Editing a nanobody against a ribonuclease P protein

An arginine ends the chain of the ribonuclease P protein component from the Nitrospinae/Tectomicrobia group, placing a long, positively charged side chain at the site considered here. The site also takes in parts of the target's helices and strands and a loop with adjacent prolines. The binder is a nanobody. All structures and effects on binding are computed, and none has been tested by experiment.

Target sequence: MRIRRGAEFALVLRKGRKRGNPLFTLHILRTEGAAVRLGVIASRGAGGAVQRNRAKRLLREAFRRLRPGLPPGLDMVAVAKRPLAEAGLSDVEGALRDALDRSGR

Starting nanobody, numbered sequentially rather than by an antibody scheme: EVQLVESGGGLVQAGGSLRLSCAASGFTVSSAPMGWYRQAPGKQRVVVASIFPDGGTTYANSVKGRFTISRDNAKNTVYLQMNSLKPEDTAVYYCARQKGYNQYSVDSWGQGTQVTVSS

Predicted starting complex, target first:
Amino acid sequence: MRIRRGAEFALVLRKGRKRGNPLFTLHILRTEGAAVRLGVIASRGAGGAVQRNRAKRLLREAFRRLRPGLPPGLDMVAVAKRPLAEAGLSDVEGALRDALDRSGR
Amino acid sequence: EVQLVESGGGLVQAGGSLRLSCAASGFTVSSAPMGWYRQAPGKQRVVVASIFPDGGTTYANSVKGRFTISRDNAKNTVYLQMNSLKPEDTAVYYCARQKGYNQYSVDSWGQGTQVTVSS
């Protein structure tokens, strides 16, 4: 469910397709495996420690809600922006859905 | 105007094969993710297979190894080859154009074609 290795993050950031919105930037890479995984990057630009932890939690929960509709072989990295920590879960889920709907074309 | 017209459904004995066709107009089938979905009586419509612009394919676990999605760009047509059919494959089968990677975000549906597999 999560991307855990730095090299895997770097690959998705470098090779993945990029979709931005006010809450985060999503990078999406099709892979050969069966896994559907999300990595979250929340740097100091996304807020203090509390805000960064909330941003990660919101993105992971939104991903969990959308994951059943996603095909196998998909690695994603979301790069959190400052407004994300103040957003509601439904707004984060909507933003993630919209990014996925603009992808794969 | 986008249109998707399915054909090739029918009645077949268990163990048999059918090939479904989805003729598309109003767009190029290689420009968007395309999927086959099915709806059994009393059940929700679910994805069976998808084919993406890059040629990659995905399958529901229940049909993996038995069904093959493909496309012919010259005919602007998507196919579903269904082998080793089982009674539980009985459903209306729909062709669809997906918005993106979310297989349940669909922007265009066909009218459906009935597949009935008798025991």
């Amino acid at each position: 469910m999560r991307i855990r290795r730095g090299a895997e993050f770097a690959l998705v950031l470098r090779k993945g397709r990029k979709r931005g919105n006010p809450l985060f930037t999503l990078h999406i890479l099709r892979t050969e495996g069966a896994a559907v995984r999300l990595g979250v990057i929340a740097s100091r630009g996304a807020g203090g420690a509390v805000q960064r932890n909330r941003a990660k939690r919101l993105l992971r929960e939104a991903f969990r809600r959308l994951r059943p509709g996603l095909p196998p072989g998909l690695d994603m990295v979301a790069v959190a922006k400052r407004p994300l920590a103040e957003a509601g879960l439904s707004d984060v889920e909507g933003a993630l859905r919209d990014a996925l709907d603009r992808s794969g074309r | 105007e986008v249109q998707l017209v399915e054909s090739g459904g029918g009645l077949v004995q268990a163990g048999g094969s059918l090939r479904l066709s989805c003729a598309a107009s109003g767009f190029t089938v290689s420009s968007a993710p395309m999927g086959w979905y099915r709806q059994a009586p009393g059940k929700q419509r679910v994805v069976v297979a998808s084919i993406f612009p890059d040629g990659g394919t995905t399958y529901a676990n229940s049909v993996k190894g038995r069904f093959t999605i493909s496309r012919d760009n010259a005919k602007n047509t998507v196919y579903l080859q269904m082998n080793s059919l089982k009674p539980e494959d009985t459903a209306v089968y729909y062709c669809a154009r997906q918005k993106g990677y979310n297989q349940y975000s669909v922007d265009s549906w066909g009218q459906g074609t009935q597949v009935t597999v008798s025991s």

The binder's CDR3 loop supplies much of the starting interface. Its Tyr101 lies among target Ile28, Arg30, Pro71, Leu74, Ser103 and Gly104, while its Asp107 forms a salt bridge with the target's terminal Arg105. In CDR2, Phe52 and Asp54 meet target Arg30. Each trial edits the best design so far, called the reference, and is compared with it.

Trial 1 makes Q103Y in CDR3, and predicted binding stays about the same. Both glutamine and tyrosine touch target Pro71 and share a backbone hydrogen bond with target Gly69. The ring adds packing against target Gly69 and Leu70, but binder Thr58 loses touch with Pro71. The extra surface brings no clear benefit, and the starting design remains the reference.

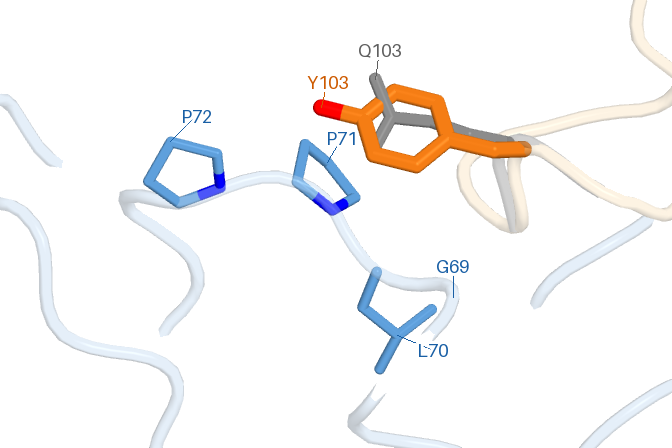
Q103Y beside target Gly69, Leu70, Pro71 and Pro72, with the old side chain gray, the new one orange and target residues blue. Dashes in these pictures mark polar contacts in a single prediction; a bond that most other predictions lack is treated as absent in the text.

Trial 2, F52Y in CDR2, gives a predicted gain. Tyrosine rests against target Arg30 and Pro71, just as phenylalanine does. Aromatic rings generally pair well with arginine's flat guanidinium group and with proline, and the hydroxyl may suit this partly polar setting, although no new contact accounts for the gain. Tyr52 becomes part of the reference.

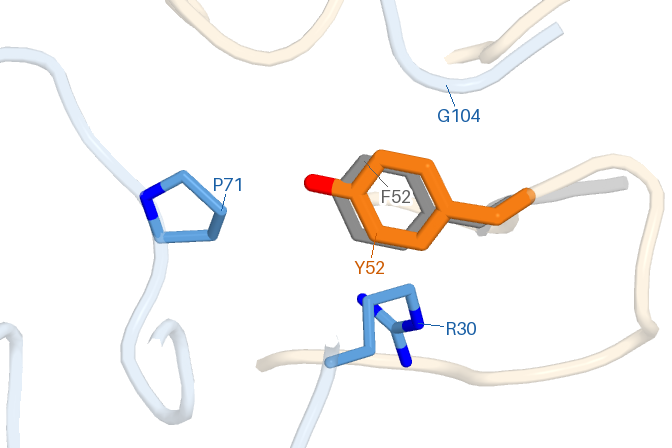
F52Y with target Arg30, Pro71 and Gly104.

In trial 3, K99R in CDR3 brings a predicted loss. Lysine lies against target Asp101, and arginine keeps that contact and the positive charge while its backbone forms a hydrogen bond to target Arg105. These contacts do not explain the loss. Lys99 stays.

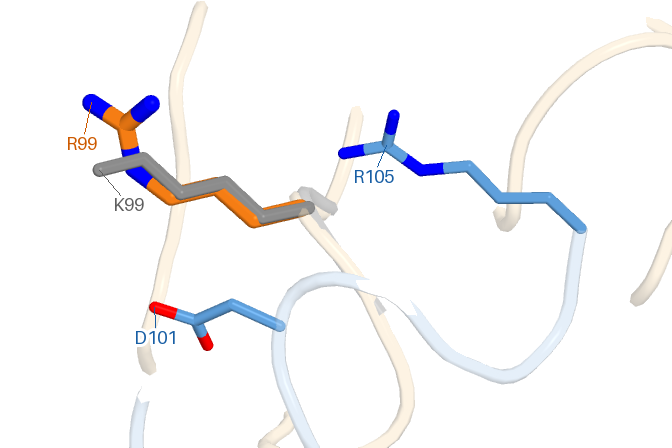
K99R near target Asp101 and Arg105.

Trial 4 introduces N102L in CDR3, and the result is a predicted gain. Asparagine only grazes the target, whereas leucine settles against target Gly69, Leu70, Arg97 and Leu100. A nonpolar side chain probably suits this leucine-lined patch between the helices better than an amide does. Although binder Tyr101 loses its backbone hydrogen bond with target Ser103, the edit is kept, and the reference now carries F52Y+N102L.

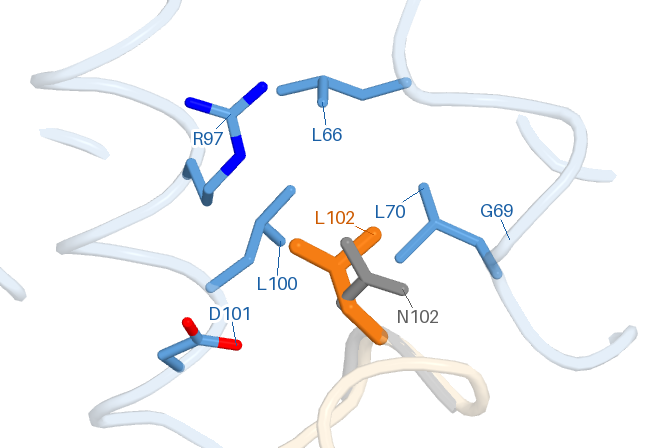
N102L among target Leu66, Gly69, Leu70, Arg97, Leu100 and Asp101.

Trial 5 repeats K99R on this reference, with essentially no predicted change. Either residue touches target Asp101 and bonds through its backbone to target Arg105. The effect of arginine may depend on the surrounding sequence, but it helps in neither setting, so lysine is retained.

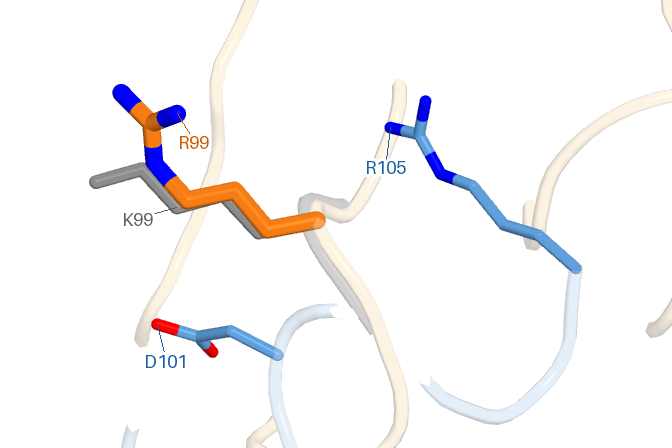
K99R alongside target Asp101 and Arg105.

Trial 6 places G56F in CDR2 and leaves predicted binding about level. Glycine scarcely reaches target Arg30, while phenylalanine lies against both Arg30 and target Pro72. However, binder Tyr52 exchanges its contact with Arg30 for one with target Pro71, and binder Pro33 leaves target Gly104. The ring seems mainly to redistribute contacts and is not adopted.

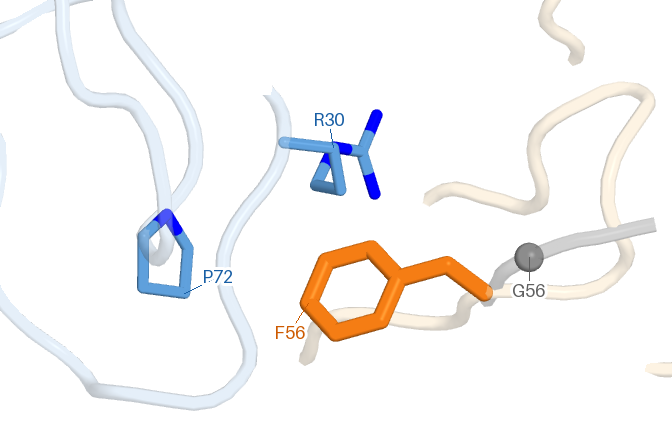
G56F with target Arg30 and Pro72.

In trial 7, S105G in CDR3 causes a large predicted loss. Serine forms a hydrogen bond to target Asp101, which glycine hardly contacts. Removing the side chain probably costs a polar attachment to this helix, and glycine may also make the loop more flexible. The reference keeps Ser105.

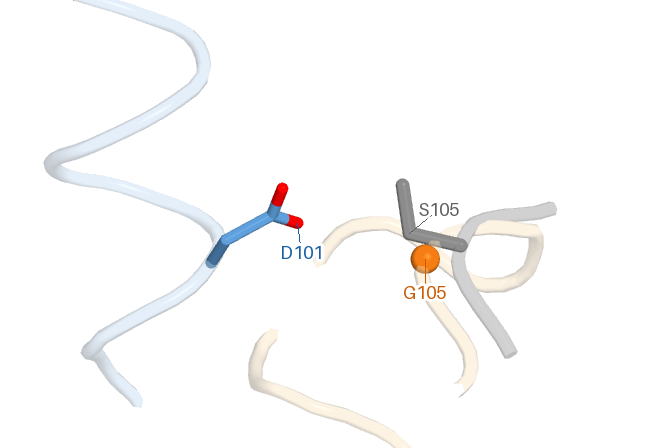
S105G next to target Asp101.

Trial 8 tests A32W in CDR1, and the prediction hardly moves. Tryptophan makes real contact with target Arg105, which alanine only brushes. That arginine is no longer near the like charge of binder Arg97, but it also loses its salt bridge with binder Asp107 and its hydrogen bond to the backbone of binder Gln98. These changes may cancel, and Ala32 stays.

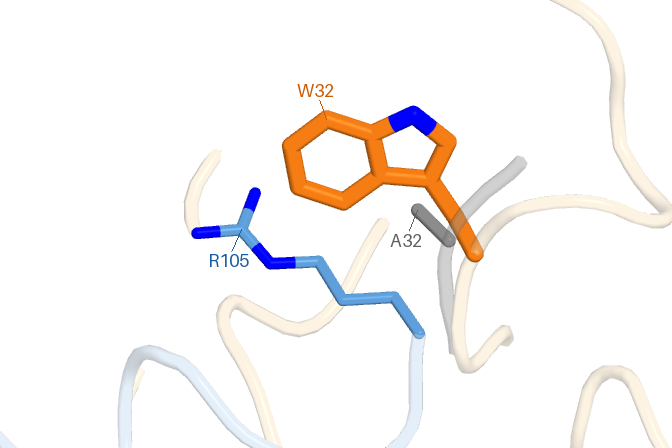
A32W beside target Arg105.

Trial 9, T28P in CDR1, is about neutral for predicted binding. Neither threonine nor proline has a lasting contact with the target. Proline restricts the backbone, but any such effect seems to matter little to this interface, and the edit is set aside.

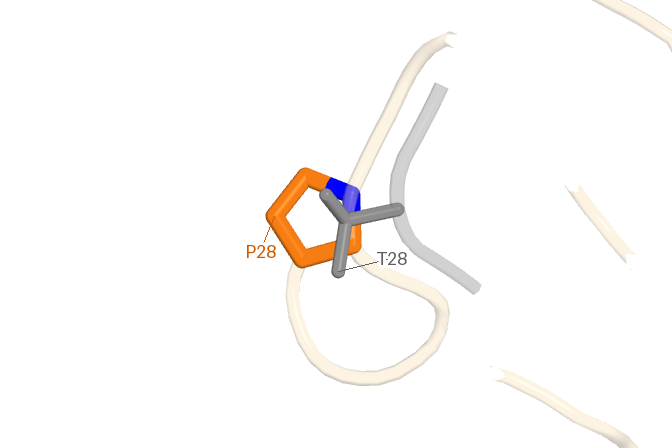
T28P, with no target residue near enough to be drawn.

Trial 10 makes K99Y, and a large predicted loss follows. Tyrosine preserves the contact with target Asp101 and the backbone hydrogen bond to target Arg105, so the contacts alone give no explanation. Losing the positive charge beside an aspartate is a plausible cause, although the arginine trials suggest that shape matters too. Lys99 is kept.

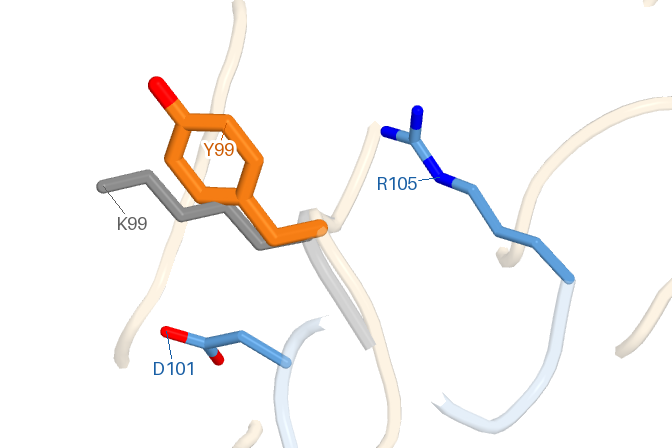
K99Y near target Asp101 and Arg105.

With T58L in CDR2, trial 11 produces a large predicted loss. Both side chains lie against target Pro71 and Pro72, while elsewhere binder Tyr104 loses contact with target Gly69. The longer leucine may shift how the nanobody sits on this loop, though the cause is uncertain. Thr58 remains.

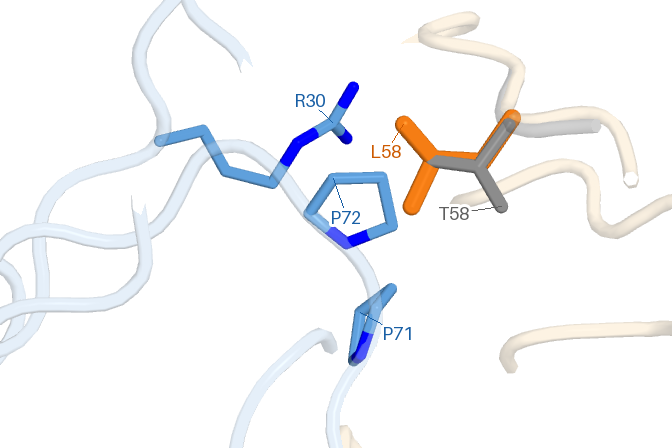
T58L with target Arg30, Pro71 and Pro72.

Trial 12 puts G100R into CDR3, at a large predicted loss. Glycine sits in light contact with target Leu100, Asp101 and Ser103. The arginine variant cannot be placed reliably on the target, so its contacts are unknown. There may be no room for a long side chain here, or the loop may need a backbone shape that favors glycine. The edit is dropped.

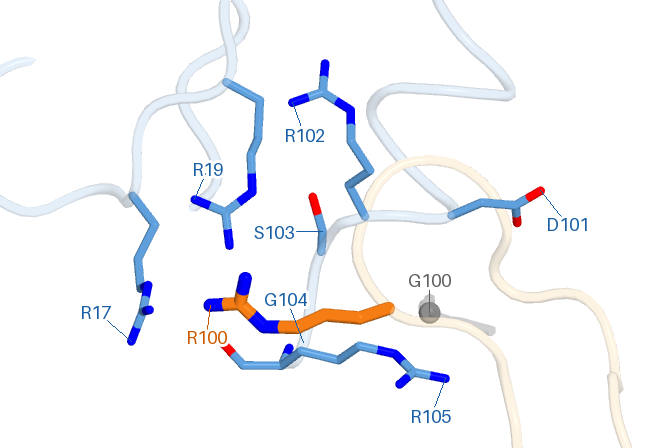
G100R laid onto the reference's pose, near target Arg17, Arg19 and the stretch from Asp101 to Arg105.

In trial 13, Y52N leads to a large predicted loss. Asparagine still touches target Arg30, but the salt bridge from binder Asp54 to that arginine disappears, and binder Pro33 and Pro53 both leave target Gly104. The broad ring may support the surrounding interface in a way that a small amide cannot. Tyr52 stays.

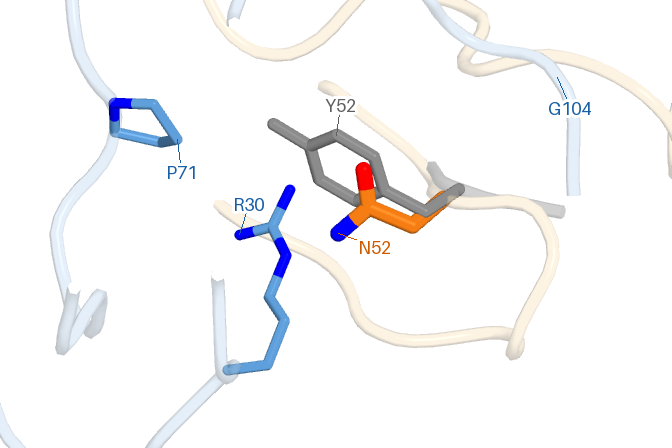
Y52N beside target Arg30, Pro71 and Gly104.

Trial 14 tries G56D and returns a predicted loss. Aspartate forms a salt bridge with target Arg30, where glycine has almost no contact. Meanwhile, binder Pro53 parts from target Gly104 and Arg105, and binder Pro33 from Gly104. Since binder Asp54 already pairs with Arg30, another acid may add too little to repay the lost packing on the target's tail. Gly56 is retained.

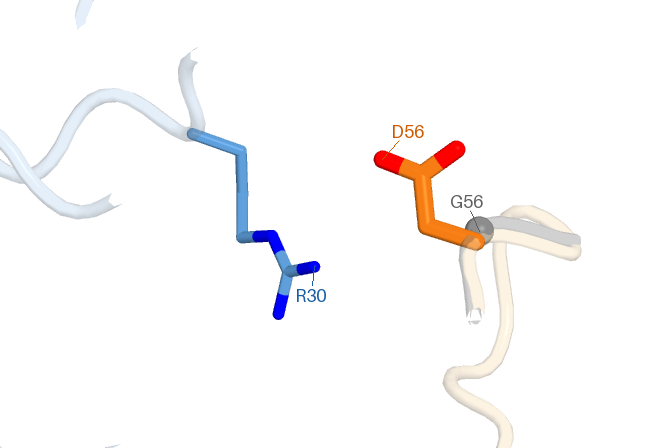
G56D next to target Arg30.

Trial 15, Y101N in CDR3, shows a large predicted loss. Tyrosine spans the target surface from Ile28, Arg30 and Leu74 on the strands to Pro71, Ser103 and Gly104 in the loops. With asparagine, no dependable bound arrangement emerges. A short polar side chain probably cannot fill this partly hydrophobic pocket, and the reference is unchanged.

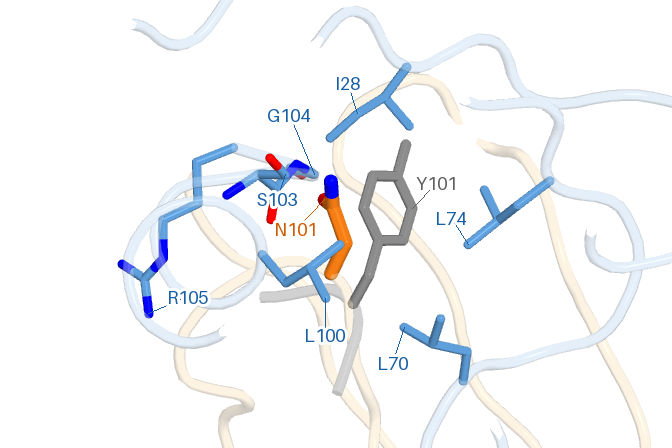
Y101N laid onto the reference's pose, among target Ile28, Leu70, Leu74, Leu100 and Ser103 to Arg105.

Trial 16 makes Y101T, and the predicted loss is again large. Threonine keeps the backbone hydrogen bond with target Leu100, adds a side-chain bond to that residue's backbone, and touches target Leu70, Pro71, Leu74 and Leu100. It lacks tyrosine's packing against target Ile28, Arg30, Ser103 and Gly104. Both replacements suggest that the pocket needs the ring's size and reach, and Tyr101 stays.

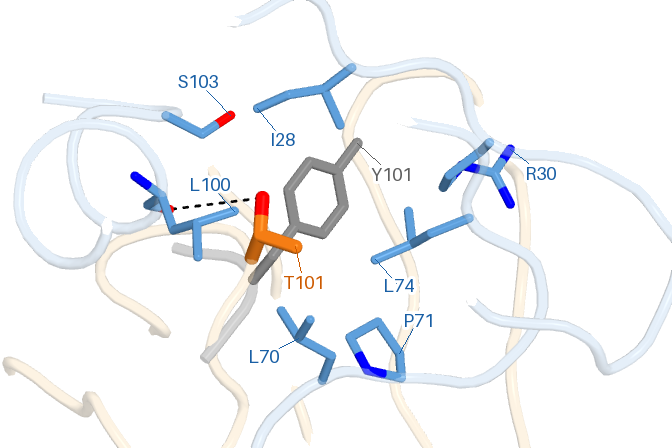
Y101T among target Ile28, Arg30, Leu70, Pro71, Leu74, Leu100 and Ser103.

In trial 17, S105D yields a predicted gain. Serine's hydrogen bond to target Asp101 gives way to a salt bridge with target Arg97, a helical turn away. The new aspartate also lies against the like-charged Asp101, but the attraction apparently outweighs the repulsion. Elsewhere, target Arg105 is no longer close to binder Arg97, which may help, though it loses its bond to the backbone of binder Gln98. Asp105 joins the reference.

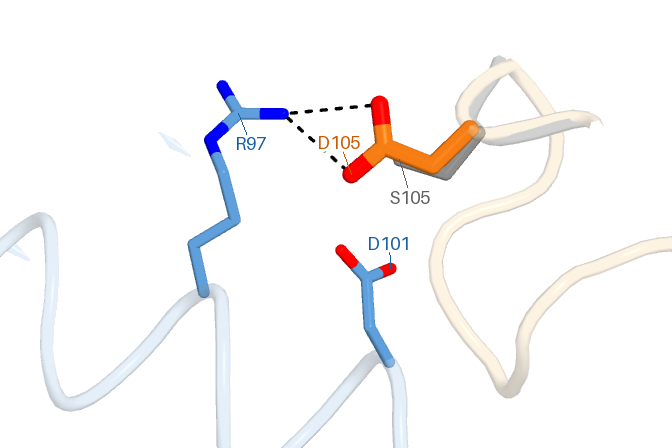
S105D with target Arg97 and Asp101.

Trial 18 introduces Y52A, with a large predicted loss. Alanine removes the ring that rests on target Arg30, and the variant has no trustworthy modeled position on the target. Together with the asparagine result, this points to a need for an aromatic side chain here. The reference keeps Tyr52.

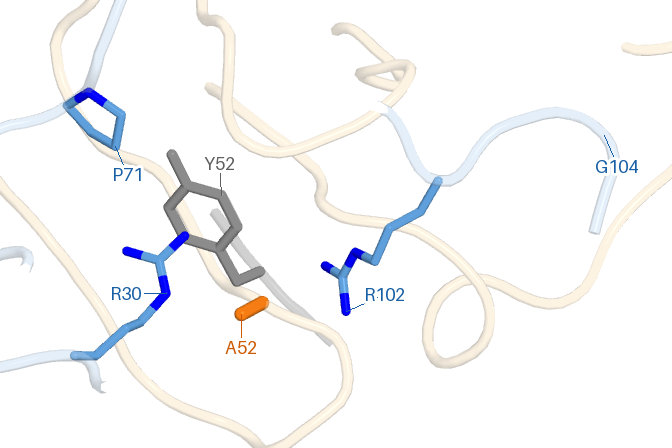
Y52A near target Arg30, Pro71, Arg102 and Gly104.

The best design overall is F52Y+N102L+S105D. It shows a large predicted gain over the starting nanobody, and its interface is modeled with confidence.

Final sequence: EVQLVESGGGLVQAGGSLRLSCAASGFTVSSAPMGWYRQAPGKQRVVVASIYPDGGTTYANSVKGRFTISRDNAKNTVYLQMNSLKPEDTAVYYCARQKGYLQYDVDSWGQGTQVTVSS

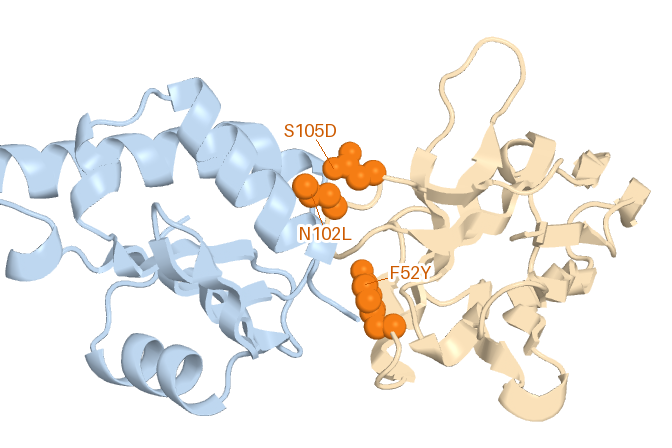
The whole final complex, with the target pale blue, the binder pale orange and the side chains changed by F52Y+N102L+S105D as orange spheres.

For this target, the predictions favor an interface built around CDR3. Binder position 101 wants a large aromatic side chain that reaches target Ile28, Arg30 and Leu74, and position 102 a nonpolar one such as leucine against target Leu70 and Leu100. Around them, the preferred binder residues are Lys99 beside target Asp101, Gly100 bonded to that residue backbone to backbone, and Asp105 paired with target Arg97. In CDR2, the favored arrangement has Tyr52 and Asp54 on target Arg30, Pro53 on the target's tail, and the compact Thr58 against target Pro71 and Pro72.

The predictions disfavor small side chains at binder positions 52 and 101, tyrosine at 99, arginine at 100, leucine at 58 and glycine at 105. Arginine at 99 is neutral at best, and added rings at 32, 56 or 103 bring no clear benefit. Aspartate forms a salt bridge at either 56 or 105, yet gives a predicted gain only at 105, so each new contact has to be weighed against what the rest of the interface gives up.